Client: My target is a lipocalin-like domain-containing protein: MGNLIYKLFLIVILSLTFTSCNNDDDKNDLESLNGDYSGTFTVVYLNGDTFSNAVTLSFNEGKNYKSSGNGNNNDFYPAGGSGPYEMRNSKITFSDNNIWLAHFDWNLILSGEYGYSINGNELNIFANRTEFGLYKYELLK

My starting design is a 73-residue minibinder: QRKLTKEEYEEQMKDLIEEYDKYEKKYDKYEDQILTGTGGSLEENKSELRKAAHRLDQVLDQMAKVMKRYYGQ

Modelled complex:
Amino acid sequence: MGNLIYKLFLIVILSLTFTSCNNDDDKNDLESLNGDYSGTFTVVYLNGDTFSNAVTLSFNEGKNYKSSGNGNNNDFYPAGGSGPYEMRNSKITFSDNNIWLAHFDWNLILSGEYGYSINGNELNIFANRTEFGLYKYELLK
Amino acid sequence: QRKLTKEEYEEQMKDLIEEYDKYEKKYDKYEDQILTGTGGSLEENKSELRKAAHRLDQVLDQMAKVMKRYYGQ
Repeated sequence: MGNLIYKLFLIVILSLTFTSCNNDDDKNDLESLNGDYSGTFTVVYLNGDTFSNAVTLSFNEGKNYKSSGNGNNNDFYPAGGSGPYEMRNSKITFSDNNIWLAHFDWNLILSGEYGYSINGNELNIFANRTEFGLYKYELLK
Repeated sequence: QRKLTKEEYEEQMKDLIEEYDKYEKKYDKYEDQILTGTGGSLEENKSELRKAAHRLDQVLDQMAKVMKRYYGQ
């Protein structure tokens, strides 16, 4: 009894999270995203260690993104990432088109699917990568 | 994007093949540890297997990019 009710409850919650999806809201977020941002990229690893680096991020009219920063060989951080991006289902998906050397930690490149929040000039981009840690960009326009 | 030279292509592919071989061996190691009940805990072995699989997928994506920059557009 409890397992069936629990499963039905989870389905309803997931359905409710998607029933308010609105293309006009996506267009507004897409437009408000455009521009140049600077701030901090942080990773909190599973063991509690952290990585942190200054980063810039720009978005160009729903077409391409570009991130920049100072690389750090000691942390295997290449700094960067650029290519198309897409906003869908309250996520941003970054598709990095660059070639990276094999010794870098490619998880530190801005690529793949992230959650986001926009609050005025503040942009937060985040992913919980279960085997690695919490990845977070905290940015200001 | 500029096409790669033959020398750039060969150097980048060599490094990516080495990275693939490294993580394929890690994948096989942790898969064997799961099947035989050896090594760390089951959850630790599964986590390492998934990390290795993730890196292998990334290497394949990089190889595809390198091949496109040399042979394609």

Where do they meet?

Consultant: Mostly along the target's D96 to N107 stretch, which offers hydrophobic side chains and exposed backbone, and at its E131 and F132. The binder's helix 2 supplies most contacts, with help from helix 1. All structures and binding effects here are computed, not measured.

Client: In round one, how does binding shift, if at all, with E19G?

Consultant: It isn't predicted to shift, so the starting design remains the current lead. In helix 1, E19 rests against target A102, which glycine hardly reaches. Binder Q12 and D15 gain contacts with the target loop while binder R55 loses its own, so the changes may offset each other.

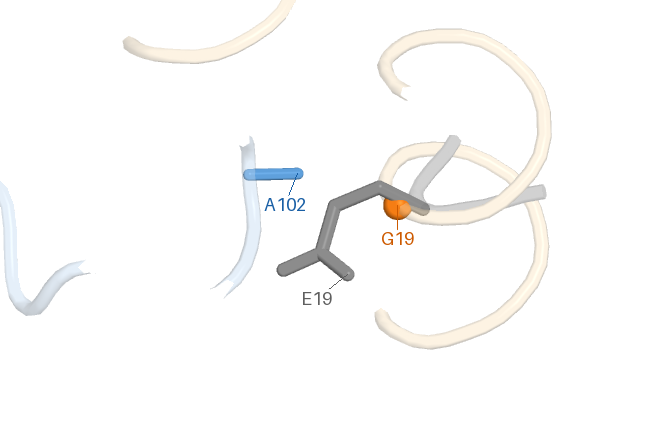
E19G beside target A102, with the old side chain gray, the new one orange and target residues blue. Each close-up shows one of several predicted models, with close polar atoms joined by dashes; the discussion ignores those that don't recur across predictions.

Client: Do S47M and E48N together leave the target bound more firmly?

Consultant: Yes, more firmly in the prediction, and both carry forward. In helix 2, S47 only grazes target E131, whereas the longer, hydrophobic methionine reaches target L46. Position 48 has no stable contact either way. Methionine seems the likelier contributor, but this round doesn't separate them.

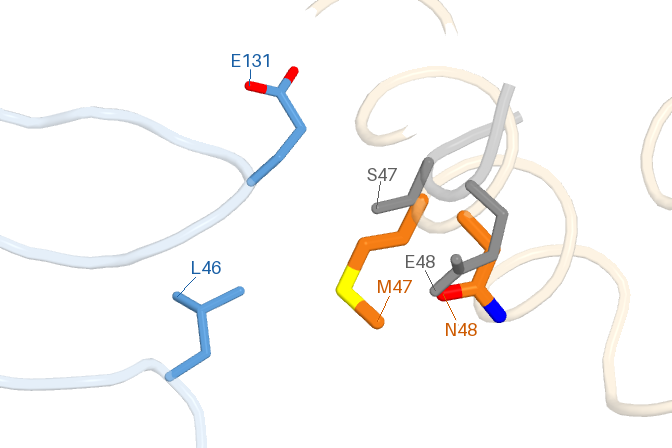
S47M and E48N with target L46 and E131.

Client: Evaluate the effect of R55Y on affinity.

Consultant: Predicted affinity decreases, so R55 stays. This helix 2 arginine hydrogen-bonds to the backbone of target A102 and F104 and lies against W106. Tyrosine instead contacts target F132, apparently a poor exchange.

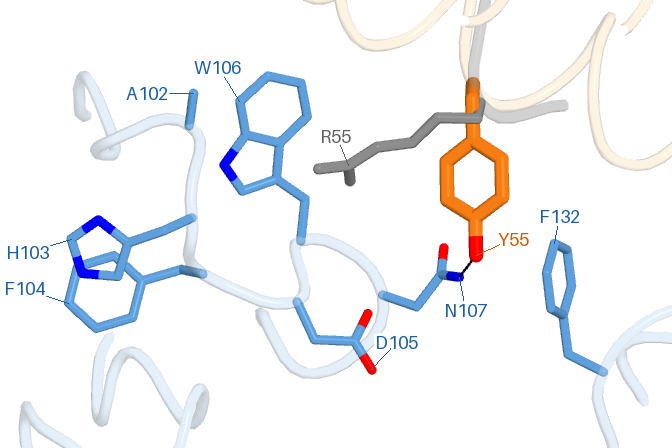
R55Y with target A102 through N107 and F132.

Client: Does D15I make it bind better?

Consultant: No, it is predicted to bind far worse and is dropped. D15, in helix 1, only brushes target A102, yet with isoleucine the binder cannot be placed reliably. That faint contact doesn't explain so large a loss.

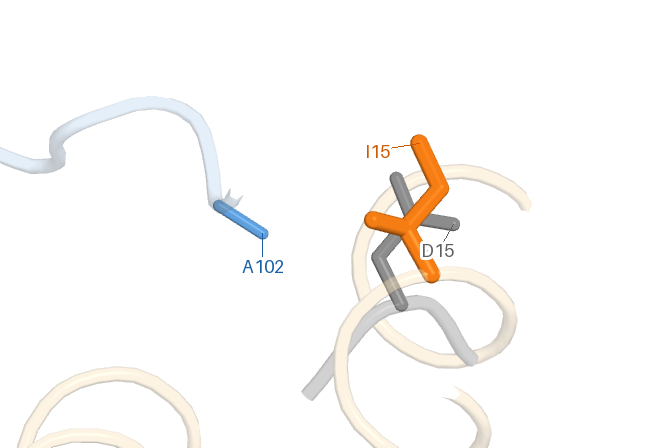
D15I beside target A102.

Client: Tell me if R55M compromises binding.

Consultant: Yes, modelled binding is compromised, and the lead stands. Like tyrosine, methionine ends up against target F132. It is long and flexible but cannot donate arginine's hydrogen bonds to the target backbone, which may be the cost.

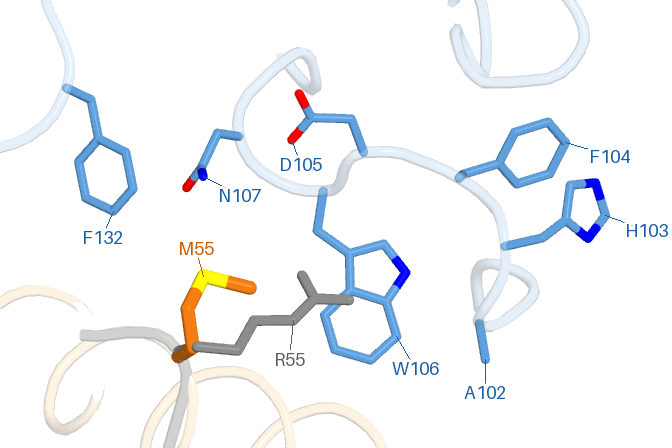
R55M with target A102 through N107 and F132.

Client: Which way, if any, does binding move with Q58H?

Consultant: Sharply downward in the prediction, so Q58 stays. Both side chains lie against target W106 from helix 2, but histidine loses the hydrogen bond to target N107. Its rigid ring probably cannot put a polar atom where glutamine's amide does.

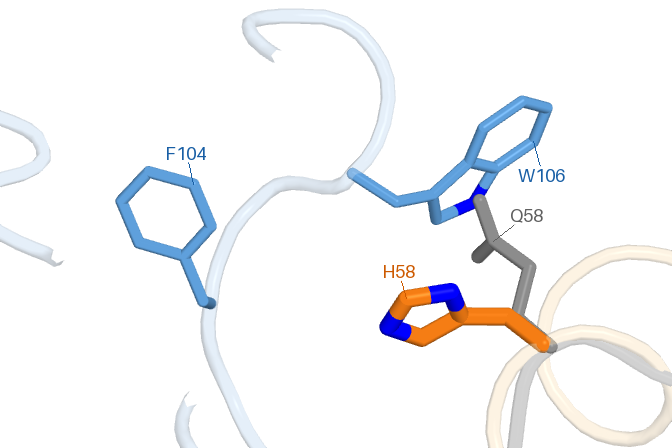
Q58H with target F104 and W106, the old binder laid onto the new pose.

Client: Is the target held more firmly with D15A and R55L together?

Consultant: No, it is expected to be held far less firmly, and neither is kept. No dependable bound arrangement emerges. Leucine cannot reproduce arginine's bonds to the target's A102 and F104 backbone, and alanine removes a carboxylate near A102. Either substitution, or both, could be responsible.

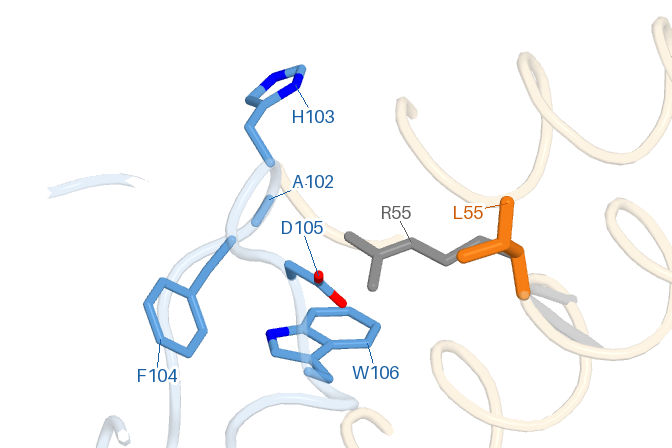
R55L with target A102 through W106.

Client: What does R69Q do to affinity?

Consultant: Computed affinity decreases greatly, so the lead is unchanged. Near the end of helix 2, R69 contacts target I99 and, in this lead, hydrogen-bonds to the backbone of target N97. The shorter glutamine keeps only the I99 contact, suggesting that the bond matters here.

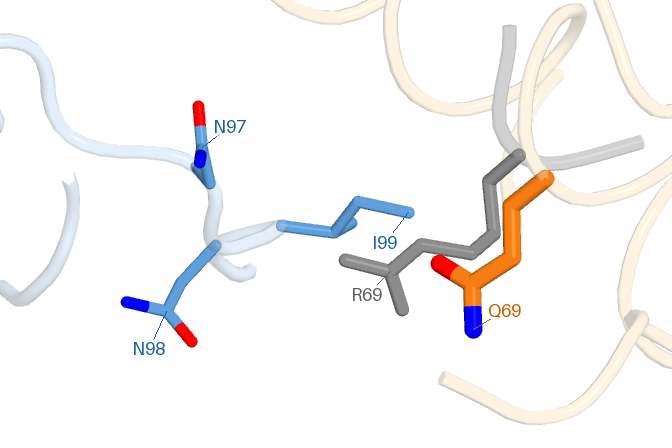
R69Q with target N97, N98 and I99.

Client: Does R55K improve binding?

Consultant: No, predicted binding is far worse, with no trustworthy placement, and arginine stays. Lysine preserves the positive charge, so charge alone seems insufficient. Arginine's flat guanidinium group can donate hydrogen bonds in several directions, which probably suits the backbone at target A102 and F104.

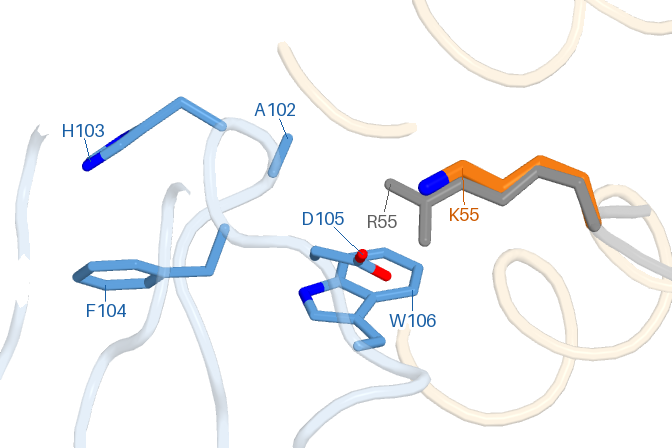
R55K with target A102 through W106.

Client: Tell me whether H54D weakens binding.

Consultant: Yes, severely in the prediction, so it is discarded. From helix 2, H54 hydrogen-bonds to target N107 and leans on F132. With aspartate, the binder's position becomes uncertain. A short, charged group is plausibly a poor replacement for a ring beside phenylalanine.

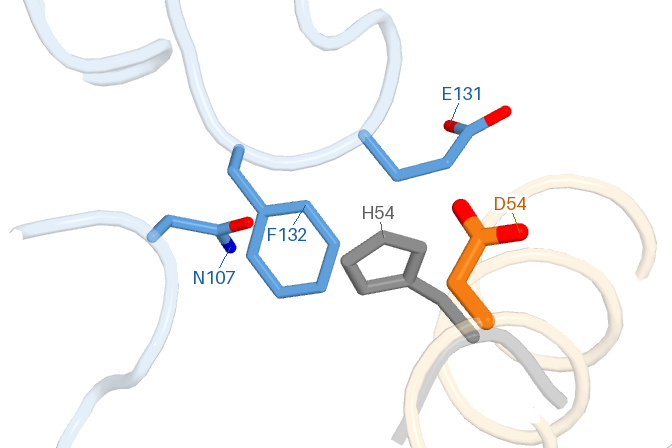
H54D with target N107, E131 and F132.

Client: How does binding respond to Q62T?

Consultant: It is predicted to shift far downward, so Q62 stays. This helix 2 glutamine lies along target W106, and the threonine variant has no convincing bound structure. Threonine is shorter and branches near the backbone, so it may both miss the tryptophan and destabilize the helix.

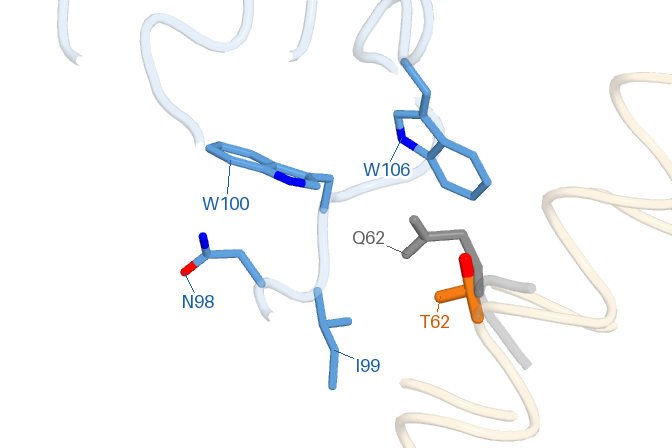
Q62T with target N98, I99, W100 and W106.

Client: Do E19V and K65N give a firmer hold than the current lead?

Consultant: No, the modelled hold is less firm, and both are dropped. Valine fits closer against target A102. But K65, in helix 2, forms a salt bridge with target D96 and bonds to the D96 and N98 backbone, while asparagine merely skims target W106. The binder shifts, gaining contacts through its Q1, E8 and Q12 as its R50 and K51 leave target E131. Losing lysine is a plausible cause, though not an isolated one.

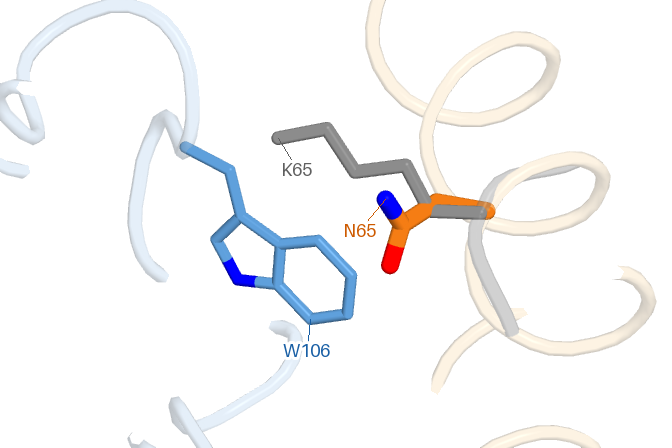
K65N with target W106, the old binder laid onto the new pose.

Client: Evaluate D28E for affinity.

Consultant: Predicted affinity increases, making this the current lead. Neither residue at this helix 1 position touches the target consistently, so contacts don't explain the gain. Glutamate generally favors helices more than aspartate does, which might help.

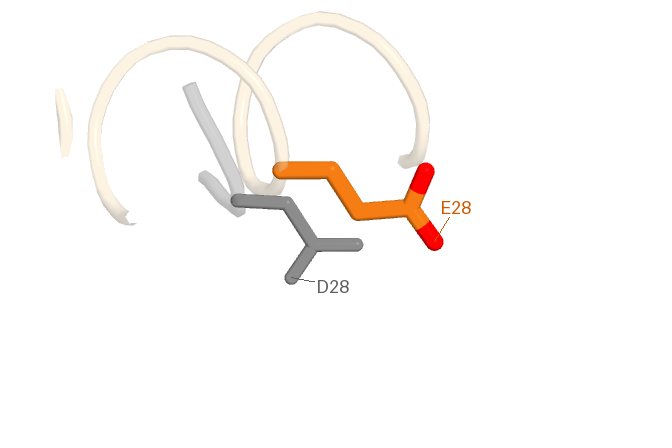
D28E, with no target residue close enough to be drawn.

Client: Does H54R make it bind better?

Consultant: No, computed binding is far worse, and H54 stays. Arginine retains the bond to target N107 and the contact with F132, but brings positive charge close to target R129. Repulsion probably outweighs what it preserves.

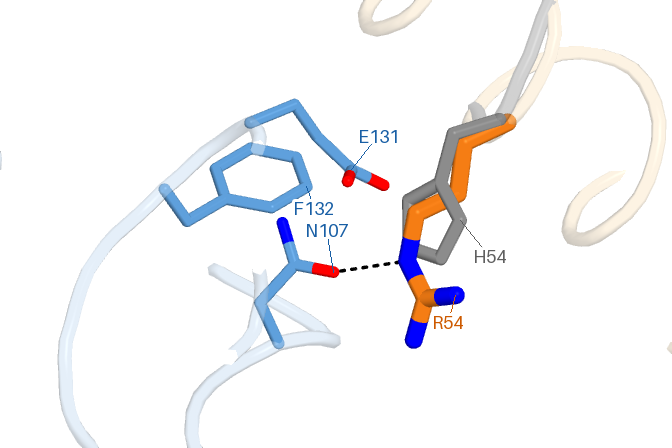
H54R with target N107, E131 and F132.

Client: Does M47S compromise binding?

Consultant: Yes, the predicted loss is large, so M47 stays. Serine hydrogen-bonds to target E131 but gives up methionine's packing against target L46 and E131. Because binder N48 remains, this reversal isolates position 47 and supports the value of a longer, nonpolar side chain there.

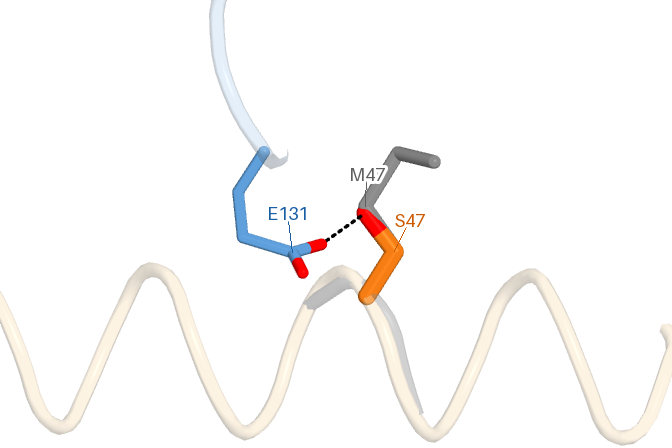
M47S with target E131, the old binder laid onto the new pose.

Client: How does binding shift, if at all, with Q12F?

Consultant: It shifts upward in the prediction, and F12 joins the lead. In helix 1, glutamine scarcely meets target I99 and L101, while phenylalanine settles against both, probably shielding their hydrophobic surfaces from water. Binder D15 also gains a hydrogen bond to the backbone of target A102.

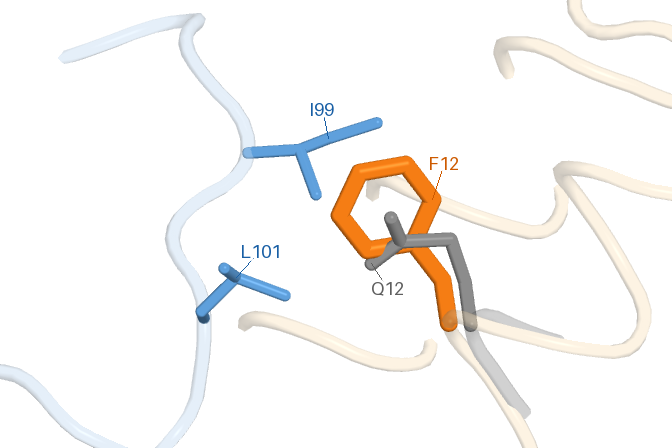
Q12F with target I99 and L101.

Client: Does D15G leave the target bound more firmly?

Consultant: No, less firmly as modelled, so D15 stays. Aspartate now nestles against target A102 and bonds to its backbone, whereas glycine makes only glancing contact. The lost interactions and glycine's flexibility in a helix could both contribute.

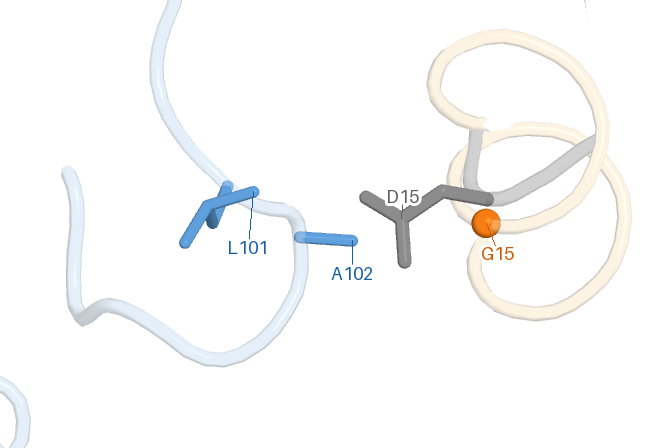
D15G with target L101 and A102.

Client: Evaluate the effect of R69Q on the current lead.

Consultant: There is no discernible effect on predicted affinity, and R69 is retained. Here both arginine and glutamine simply rest on target I99. Unlike in the earlier round, arginine has no bond to target N97 to lose, which may explain why the same substitution is now tolerated.

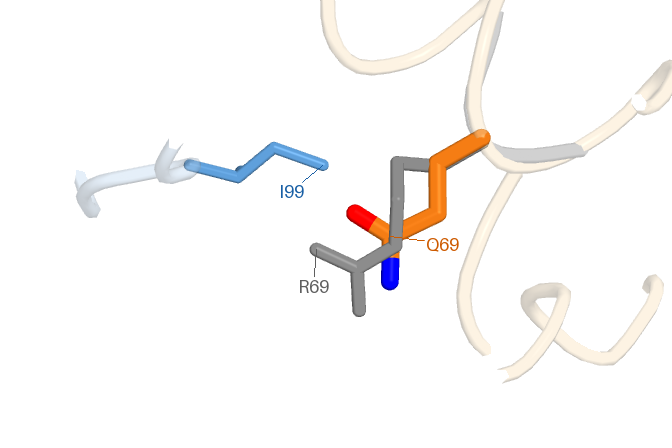
R69Q with target I99, the old binder laid onto the new pose.

Client: Which design comes out best overall?

Consultant: The one carrying Q12F, D28E, S47M and E48N. It is predicted to bind far better than the start, with a confidently modelled interface: QRKLTKEEYEEFMKDLIEEYDKYEKKYEKYEDQILTGTGGSLEENKMNLRKAAHRLDQVLDQMAKVMKRYYGQ

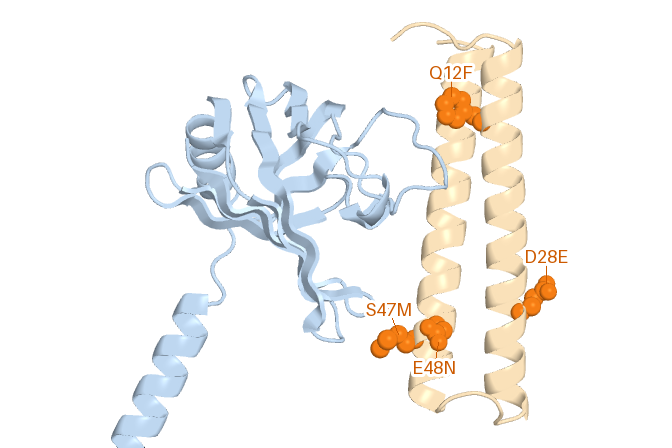
The final complex, with the target pale blue, the binder pale orange and side chains that differ from the start as orange spheres.

Client: What does this target want from a binder?

Consultant: The predictions favor a helix that combines packing with well-placed hydrogen bonds. Binder H54 and Q58 bond to target N107, R55 and Q62 engage the loop backbone, and K65 pairs with target D96. Binder L16, R55, Q58, V59 and Q62 gather around target W106, and binder R50 pairs with target E131.

Around that core, they favor sizeable hydrophobic side chains: phenylalanine at 12 for target I99 and L101, and methionine at 47 for target L46. They also prefer aspartate at 15 and, for unclear reasons, glutamate at 28. Position 19 tolerates glycine in the starting design, while the need for arginine at 69 depends on context.

They disfavor replacing R55, even with lysine, putting aspartate or arginine at 54, histidine at 58 or threonine at 62, and shrinking M47 to serine.